Redesigning a minibinder against an Actinomycetes zinc-binding dehydrogenase

A lysine stands out at this site: it opens the last strand of the target, a zinc-binding dehydrogenase from Actinomycetes, and puts a positive charge just ahead of a hydrophobic stretch of valine and isoleucine.

Target sequence: MLDQLSLTPGATILVNGVGGGVGLAVARLAVARELRVIGTGSTAKREHAEAIGVRFVDYTAENVTAAARAMVPDGFDGIVDLAGGSSLRSVAPLAQDPRNVISVGDISVSDLGGRFVERRTDRESLERSARLALDGLLAPVITAVHPLSGAPAALATVENGHTAGKVVIKVT

Starting minibinder, 77 residues: DYANMPVEIIFAVDSGEIYDLFVRPGRSRSVTMKDGEVLEAEVRFNARRHVNEIRARHFDINGNLLEEGEFDLPIPQ

Here is the predicted structure of the unmutated complex.
């Protein structure tokens, strides 16, 4: 039951900063799950990324936003950001839903409506961070966080096949 | 059939307690917190509006209603 997670097979994600350890791990997991993966990185990273099945955008050679828009004109089903900063802010609007933008390492993604995953540096932690980021895109999105008494934080609904959605209710 | 599909409801309490409930439309579920207070969630399927209507209630140890809220949860497509 809890392992019935789905984006539609063939869903398209952007891995922003795919050339680093976490980015490659996300890309490998996503390709293994039959997602269409577009990744950004520097020229030196292209060959390795393409070998694992990533469609690569070289940010030193072209405008990432324009190239990604041309590849996926309807917008991405999800974005996993490993670069942060101005790069994150540039690619975040390419997501169909800002709630499907996850940044590993840049907490300011929350200001954009996205979700933050803490970055760890050892080998086991890199793979765990990649799994948490990708599972966050694939997991049911909490459709509402409602204080019983007040101001909510809202999340999108994602079908998981076993429930009609998920609600988090904050109790003070 | 969405009229029979449960909604996952998580109560996250300031104390750090987490209660993860699965509630089918037409049903309610309750949990008793560590301090004896009660949390309740009720789900009603609204086919016309394509939502599950959720009512959450919080009762003190004497059974008095402290707080309630109502939410619409869009049904996935």
């Amino acid at each position: 039951m809890l392992d019935q997670l789905s984006l539609t097979p063939g869903a398209t994600i952007l891995v922003n900063g795919v050339g680093g350890g976490v980015g490659l791990a996300v890309a490998r997991l996503a390709v293994a799950r039959e997602l269409r993966v577009i990744g950004t990185g520097s020229t030196a990273k292209r060959e390795h990324a393409e070998a694992i099945g990533v469609r690569f955008v070289d940010y030193t050679a072209e405008n990432v936003t324009a190239a990604a828009r041309a590849m996926v004109p309807d917008g991405f089903d999800g974005i996993v950001d490993l670069a942060g900063g101005s790069s994150l802010r540039s690619v975040a609007p390419l997501a169909q839903d800002p709630r499907n933008v996850i940044s590993v390492g840049d907490i300011s993604v929350s200001d954009l409506g996205g979700r933050f995953v803490e970055r760890r540096t050892d080998r086991e932690s890199l793979e765990r961070s990649a799994r948490l980021a990708l599972d966050g895109l694939l997991a049911p999105v909490i459709t509402a966080v409602h204080p019983l008494s007040g101001a909510p934080a809202a999340l999108a609904t994602v079908e998981n096949g076993h429930t009609a959605g998920k609600v988090v209710i904050k109790v003070t | 059939d969405y009229a029979n599909m449960p909604v996952e409801i998580i109560f996250a309490v300031d104390s750090g307690e987490i209660y993860d409930l699965f509630v089918r439309p037409g049903r309610s579920r309750s949990v008793t917190m560590k301090d004896g207070e009660v949390l309740e969630a009720e789900v009603r399927f609204n086919a016309r509006r394509h939502v599950n209507e959720i009512r959450a209630r919080h009762f003190d140890i004497n059974g008095n209603l402290l707080e309630e809220g109502e939410f619409d949860l869009p049904i996935p497509q």

All structures and binding outcomes here are computed predictions, not laboratory measurements.

The binder's first strand pairs with that target strand, with Glu8, Ile10, Ala12 and the adjoining loop residue Asp14 forming backbone hydrogen bonds along target Gly165 to Val171. Binder Met5 and Pro6 meet the preceding target loop, while strands 4 to 6 contribute mostly hydrophobic side chains. Each variant is made from the best design so far and compared with it, and all mutations are in the binder.

1. I10M replaces a first-strand isoleucine that rests against target Lys166 and Val168. In silico, the variant matches the starting design and is not kept. Methionine preserves the backbone bonds to target Val167 and Ile169 and also reaches Leu132, but that extra reach alone brings no evident benefit.

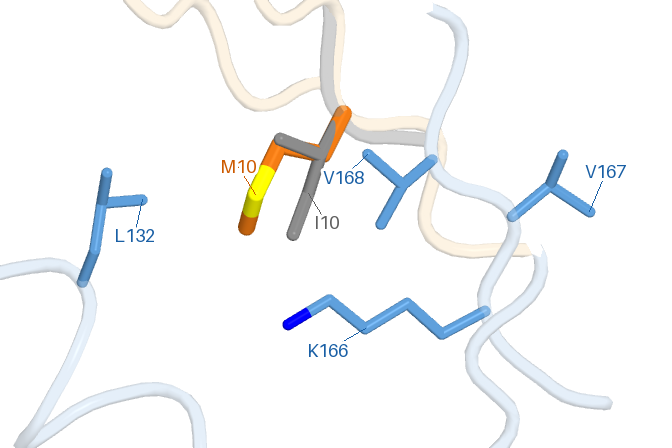
I10M beside target Leu132, Lys166, Val167 and Val168, with the old side chain gray, the new one orange and target residues blue. Each close-up shows one of several predicted models, with close polar atoms joined by dashes; the description keeps to bonds found in a majority of the models.

2. F11M changes a first-strand ring lying on target Ile169 and Val171, and A56G trims a strand 5 alanine that grazes Leu148 and Ile169. The pair underperforms in silico and is dropped. No reliable pose emerges. Both mutations remove bulk over the same hydrophobic patch, and glycine may also loosen its strand, so either could be responsible.

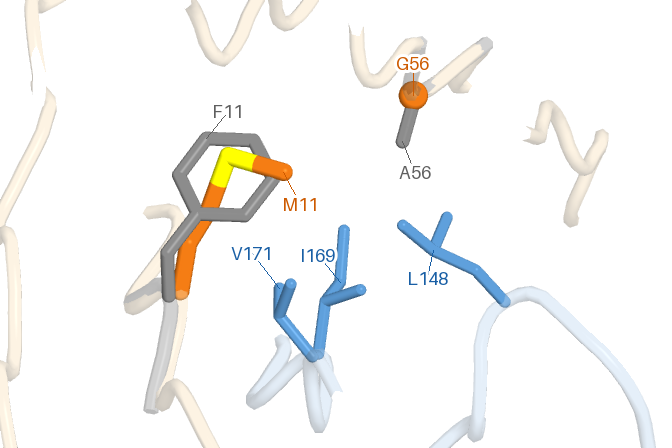
F11M and A56G overlaid on the earlier pose, near target Leu148, Ile169 and Val171.

3. I10M returns at the position next to target Lys166 and Val168, joined by R27E in strand 3 and F45V in strand 4, where neither old residue has a steady target contact. The computed result is a tie, so the starting design stays. Met10 keeps the strand pairing and touches target Lys166, while Glu27 and Val45 make no lasting contact.

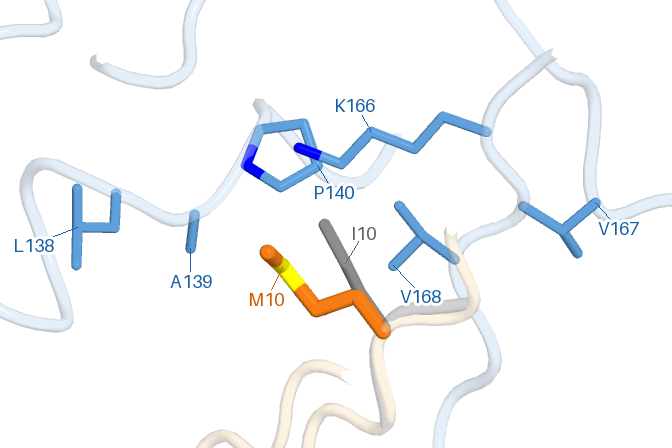
I10M with target Leu138 to Pro140 and Lys166 to Val168.

4. F71L and L73R both alter strand 6, where Phe71 contacts target His146 and Ile169, and Leu73 contacts Gly165 and Val167. This variant underperforms the starting design in silico and is set aside. Its placement is uncertain, but a plausible cost is bringing arginine's charge onto a nonpolar surface.

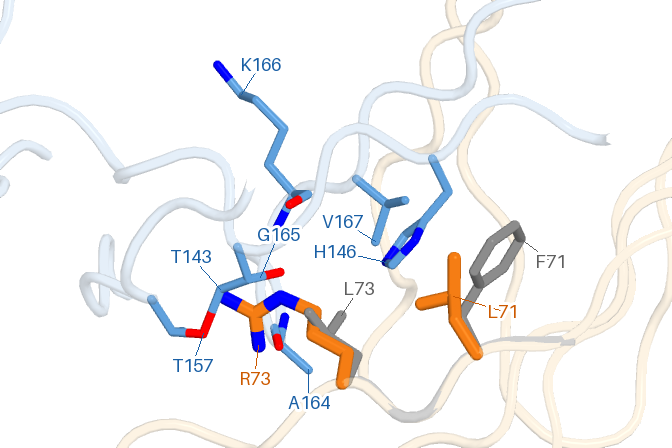
F71L and L73R overlaid on the earlier pose, with target residues including His146, Gly165 and Val167.

5. E8I and A12P fall in the pairing strand. Glu8 lies against target Lys166 and bonds to the backbone of Gly165 and Val167, while Ala12 bonds to that of Ile169 and Val171. Together they underperform in silico and are discarded, with no dependable pose. Proline lacks the amide hydrogen that strand pairing uses, which makes it a likely culprit, though losing the glutamate may matter too.

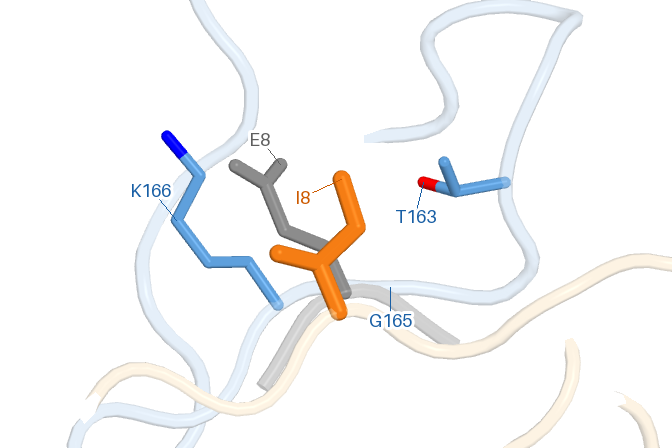
E8I overlaid on the earlier pose, beside target Thr163, Gly165 and Lys166.

6. E67W replaces a strand 6 glutamate that touches target Leu148 and hydrogen bonds to the backbone of Ser149. Predicted performance is about level, and the mutation is not adopted. The binder shifts, Trp67 settles on target His146, Pro147 and Val171, and binder Phe71 leaves His146. The large ring seems to trade one set of contacts for another.

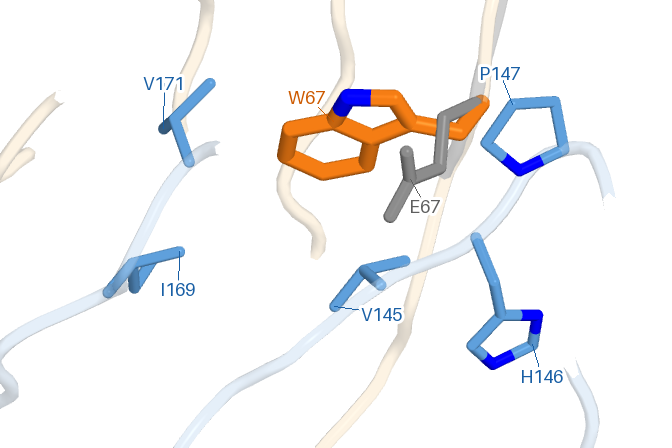
E67W among target Val145, His146, Pro147, Ile169 and Val171.

7. F11V shrinks the side chain covering target Ile169 and Val171, while V13W enlarges one that only brushes Val171. The variant neither outperforms nor underperforms in silico, so nothing carries forward. Val11 hardly reaches the patch and binder Phe71 loses target His146, but Trp13 now lies on Val171 and binder Ile9 on Ile169. These neighbors may compensate for the missing ring.

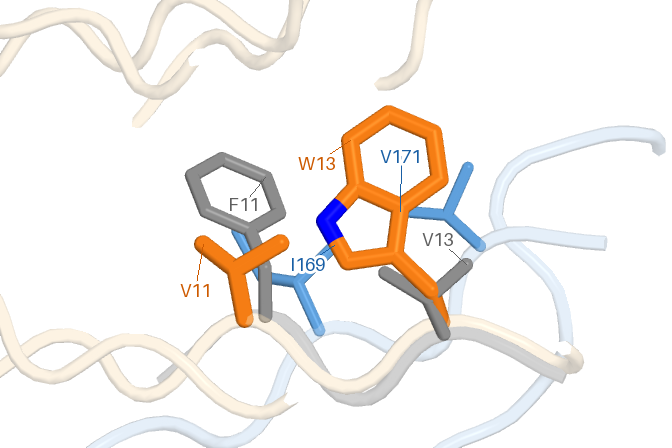
F11V and V13W facing target Ile169 and Val171.

8. A12E changes the alanine whose backbone pairs with target Ile169 and Val171, and I61A shortens a loop residue with no steady target contact. The prediction is essentially unchanged, and the starting design remains. In a shifted pose, Glu12 keeps the pairing and touches target Val168, while binder Phe71 loses His146. Position 12 apparently has room for a longer side chain.

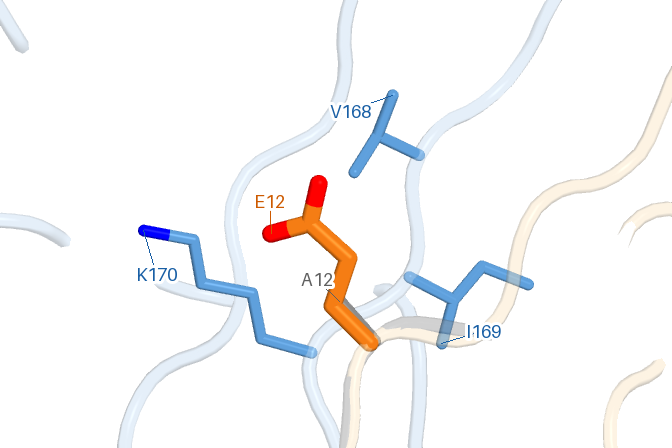
A12E next to target Val168, Ile169 and Lys170.

9. E8D shortens the acid beside target Lys166, and F71L replaces the ring on target His146 and Ile169. In silico this is a draw, and neither is kept. Asp8 retains its backbone bonds, although both it and binder Asp20 sit near the like charge of target Asp135. Leu71 contacts target His146 and Val167. Since leucine is tolerated here, L73R becomes the likelier problem in variant 4.

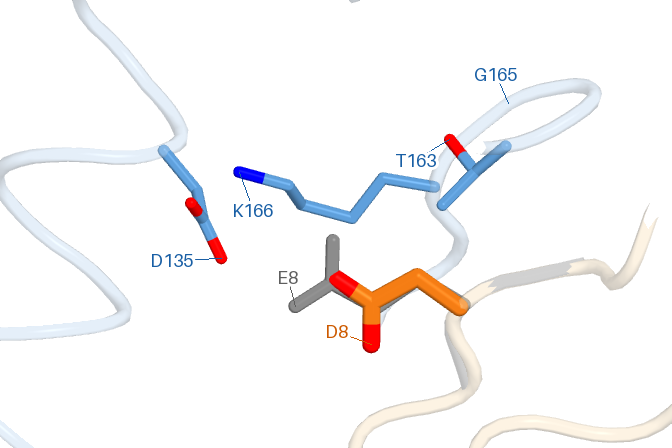
E8D with target Asp135, Thr163, Gly165 and Lys166.

10. I10M, A12L and R27E come together. Ile10 lies on target Lys166 and Val168, Ala12 offers only backbone bonds, and Arg27 has no stable target partner. The combination outperforms the starting design in silico by a wide margin and becomes the best design so far. Leu12 covers target Val145 and Val168, Met10 adds Leu132 and Asp135, and Glu27 stays off the interface. Elsewhere, binder Ile18 meets target Ile102, Lys34 meets Phe116, and Asp20 forms a salt bridge with Arg120. Leucine's fit against the valines probably matters, since the other two mutations brought no gain in variant 3, but A12L is not tested alone and may depend on them.

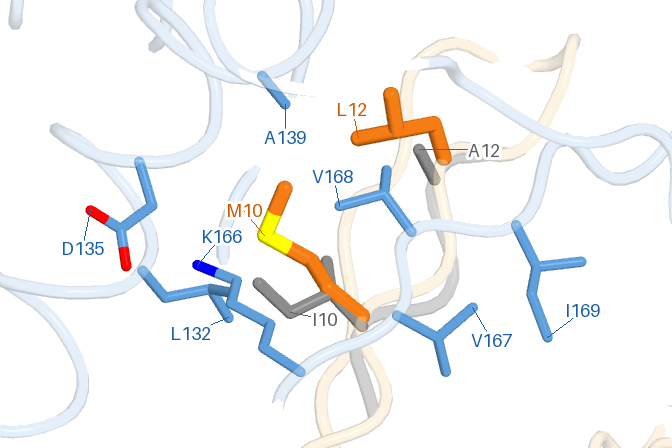
I10M and A12L with target residues including Leu132, Asp135, Lys166 and Val168.

11. F11L alters the ring on target Ile169 and Val171, and I54R replaces a strand 5 isoleucine in light contact with Val167. The variant heavily underperforms the best design so far in silico and is dropped. It cannot be placed reliably. Arginine may be forcing a charge between hydrophobic surfaces, and leucine may cover the patch less fully than phenylalanine.

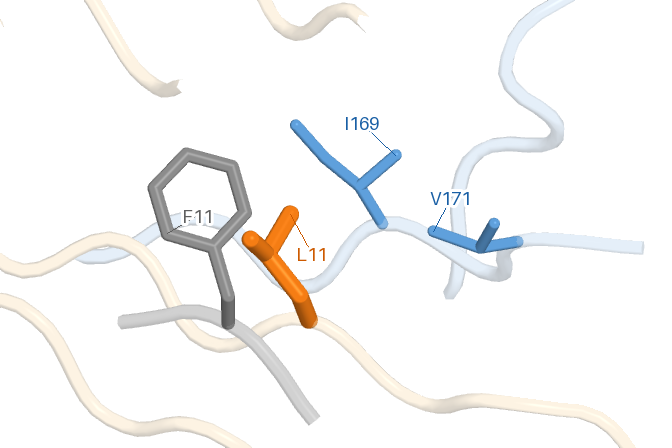
F11L beside target Ile169 and Val171.

12. E8I, L12D and V13S all change the first strand. Glu8 now forms a salt bridge with target Lys166, Leu12 sits on Val145 and Val168, and Val13 rests on Val171. In silico the trio underperforms severely and is not retained. With no trustworthy pose, the inference is that losing the salt bridge, putting polar groups against valines, or both, outweighs anything isoleucine offers. Aspartate is also a poor strand former.

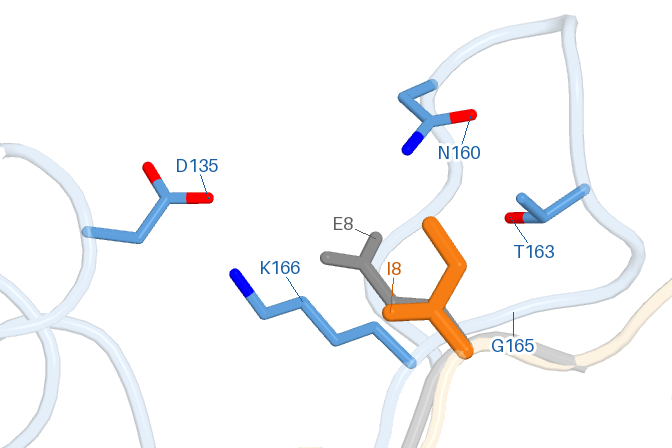
E8I overlaid on the earlier pose, near target Asp135, Asn160, Thr163, Gly165 and Lys166.

13. M5D replaces the loop methionine lying along target His162 to Ala164. E8V removes the partner of target Lys166, and D20I removes a strand 2 aspartate that forms salt bridges with Arg120 and Arg128. The result falls far below the best design so far in silico and is discarded. No clear pose is found. Lost charge pairing and lost methionine packing are both reasonable explanations, and this variant cannot separate them.

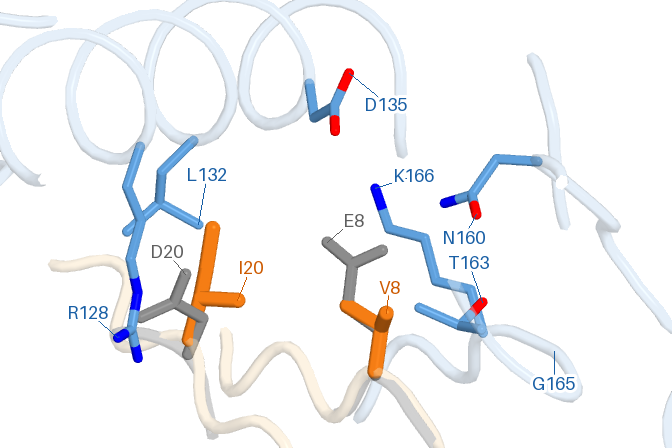
E8V and D20I overlaid on the earlier pose, with target residues including Arg128, Leu132, Asp135 and Lys166.

14. E37R and F45V change two strand 4 residues, neither in steady contact with the target. This pair outperforms the best design so far in silico, and both carry forward. Arg37 just brushes target Thr172, and Val45 remains off the interface. Binder Met5 gains target Gly161, while binder Tyr2 loses Ala164. These small changes do not really explain the gain, although a positive charge might suit the nearby end of the target chain.

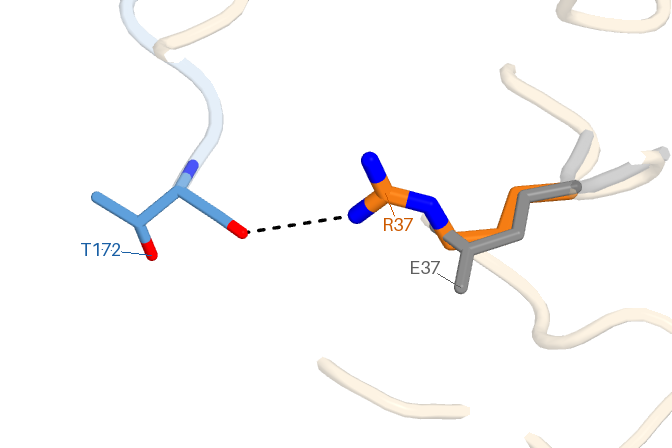
E37R near target Thr172.

15. L12Y replaces the leucine on target Val145 and Val168. With it come E17I and Y19V in strand 2, where Glu17 skims target Ile107 and Phe116, and Tyr19 skims Glu118 and Leu132. The variant underperforms sharply in silico and is left behind. Tyr12 keeps the backbone pairing but lies on target Ala139 and Pro140, and Ile17 and Val19 hold no steady contact. Binder Asp20 loses its packing and backbone hydrogen bond with target Arg128, and Lys34 loses Ile107. Tyrosine may be too large for leucine's spot, though the strand 2 mutations could also be to blame.

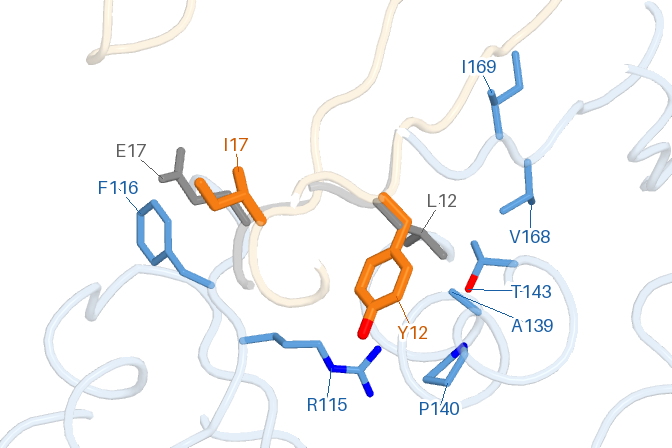
L12Y and E17I with target residues including Phe116, Ala139, Pro140 and Val168.

16. D72L replaces a strand 6 aspartate that only grazes target Pro152 and Ala154. It outperforms the best design so far in silico and is kept. Leu72 rests on target Ala153 and Ala154 and makes a backbone hydrogen bond with Leu155, while binder Phe71 gives up Pro152. As a lone mutation it earns the credit, probably because leucine suits these small nonpolar residues better than a charge does and lets the backbones approach.

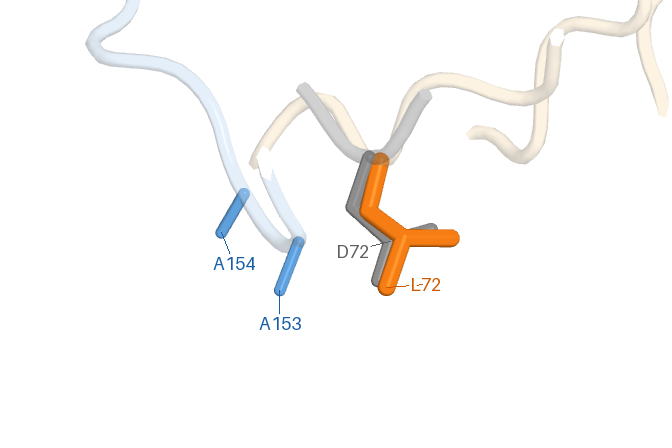
D72L beside target Ala153 and Ala154.

The best design overall is variant 16, which carries I10M, A12L, R27E, E37R, F45V and D72L. It far outperforms the start in silico, and its interface is predicted with confidence.

Final sequence: DYANMPVEIMFLVDSGEIYDLFVRPGESRSVTMKDGRVLEAEVRVNARRHVNEIRARHFDINGNLLEEGEFLLPIPQ

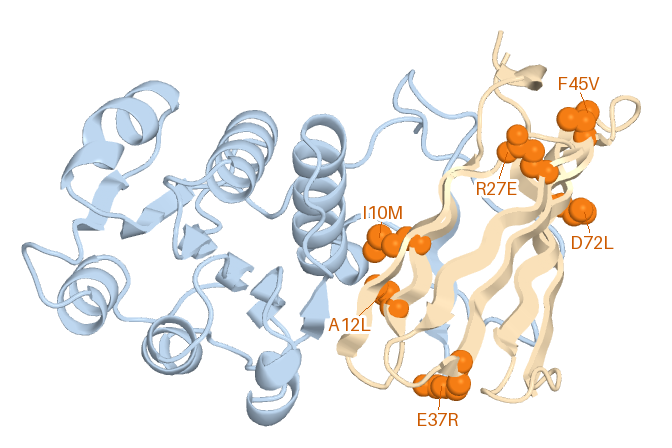
The final complex, with the target pale blue, the binder pale orange and side chains that differ from the start as orange spheres.

So what does this target want? The predictions favor a binder strand, positions 8 to 14, paired with the backbone of target Gly165 to Val171. Along it they favor an acid at 8 beside target Lys166, methionine at 10 together with leucine at 12 around Val168, and hydrophobic cover for Ile169 and Val171, supplied here by binder Ile9, Phe11 and Val13.

Around that strand, the favored design pairs binder Gly16 and Ile18 with the backbone of target Phe116, sets Asp20 against target Arg128, and lays Met5 along target His162 to Ala164. On strand 6, nonpolar residues at 71 to 73 are preferred, with the clearest evidence for Leu72. Binder Arg37 hydrogen bonds to target Thr172 in the final model, though its own contribution is unproven.

The predictions argue against proline in the pairing strand, arginine at 54 or 73, removing the acids at 8 and 20, and thinning the hydrophobic cover without compensation. Variants with aspartate or tyrosine at 12 also fare poorly. Each of these warnings comes from mutations made in combination, so treat them as likely liabilities rather than established causes.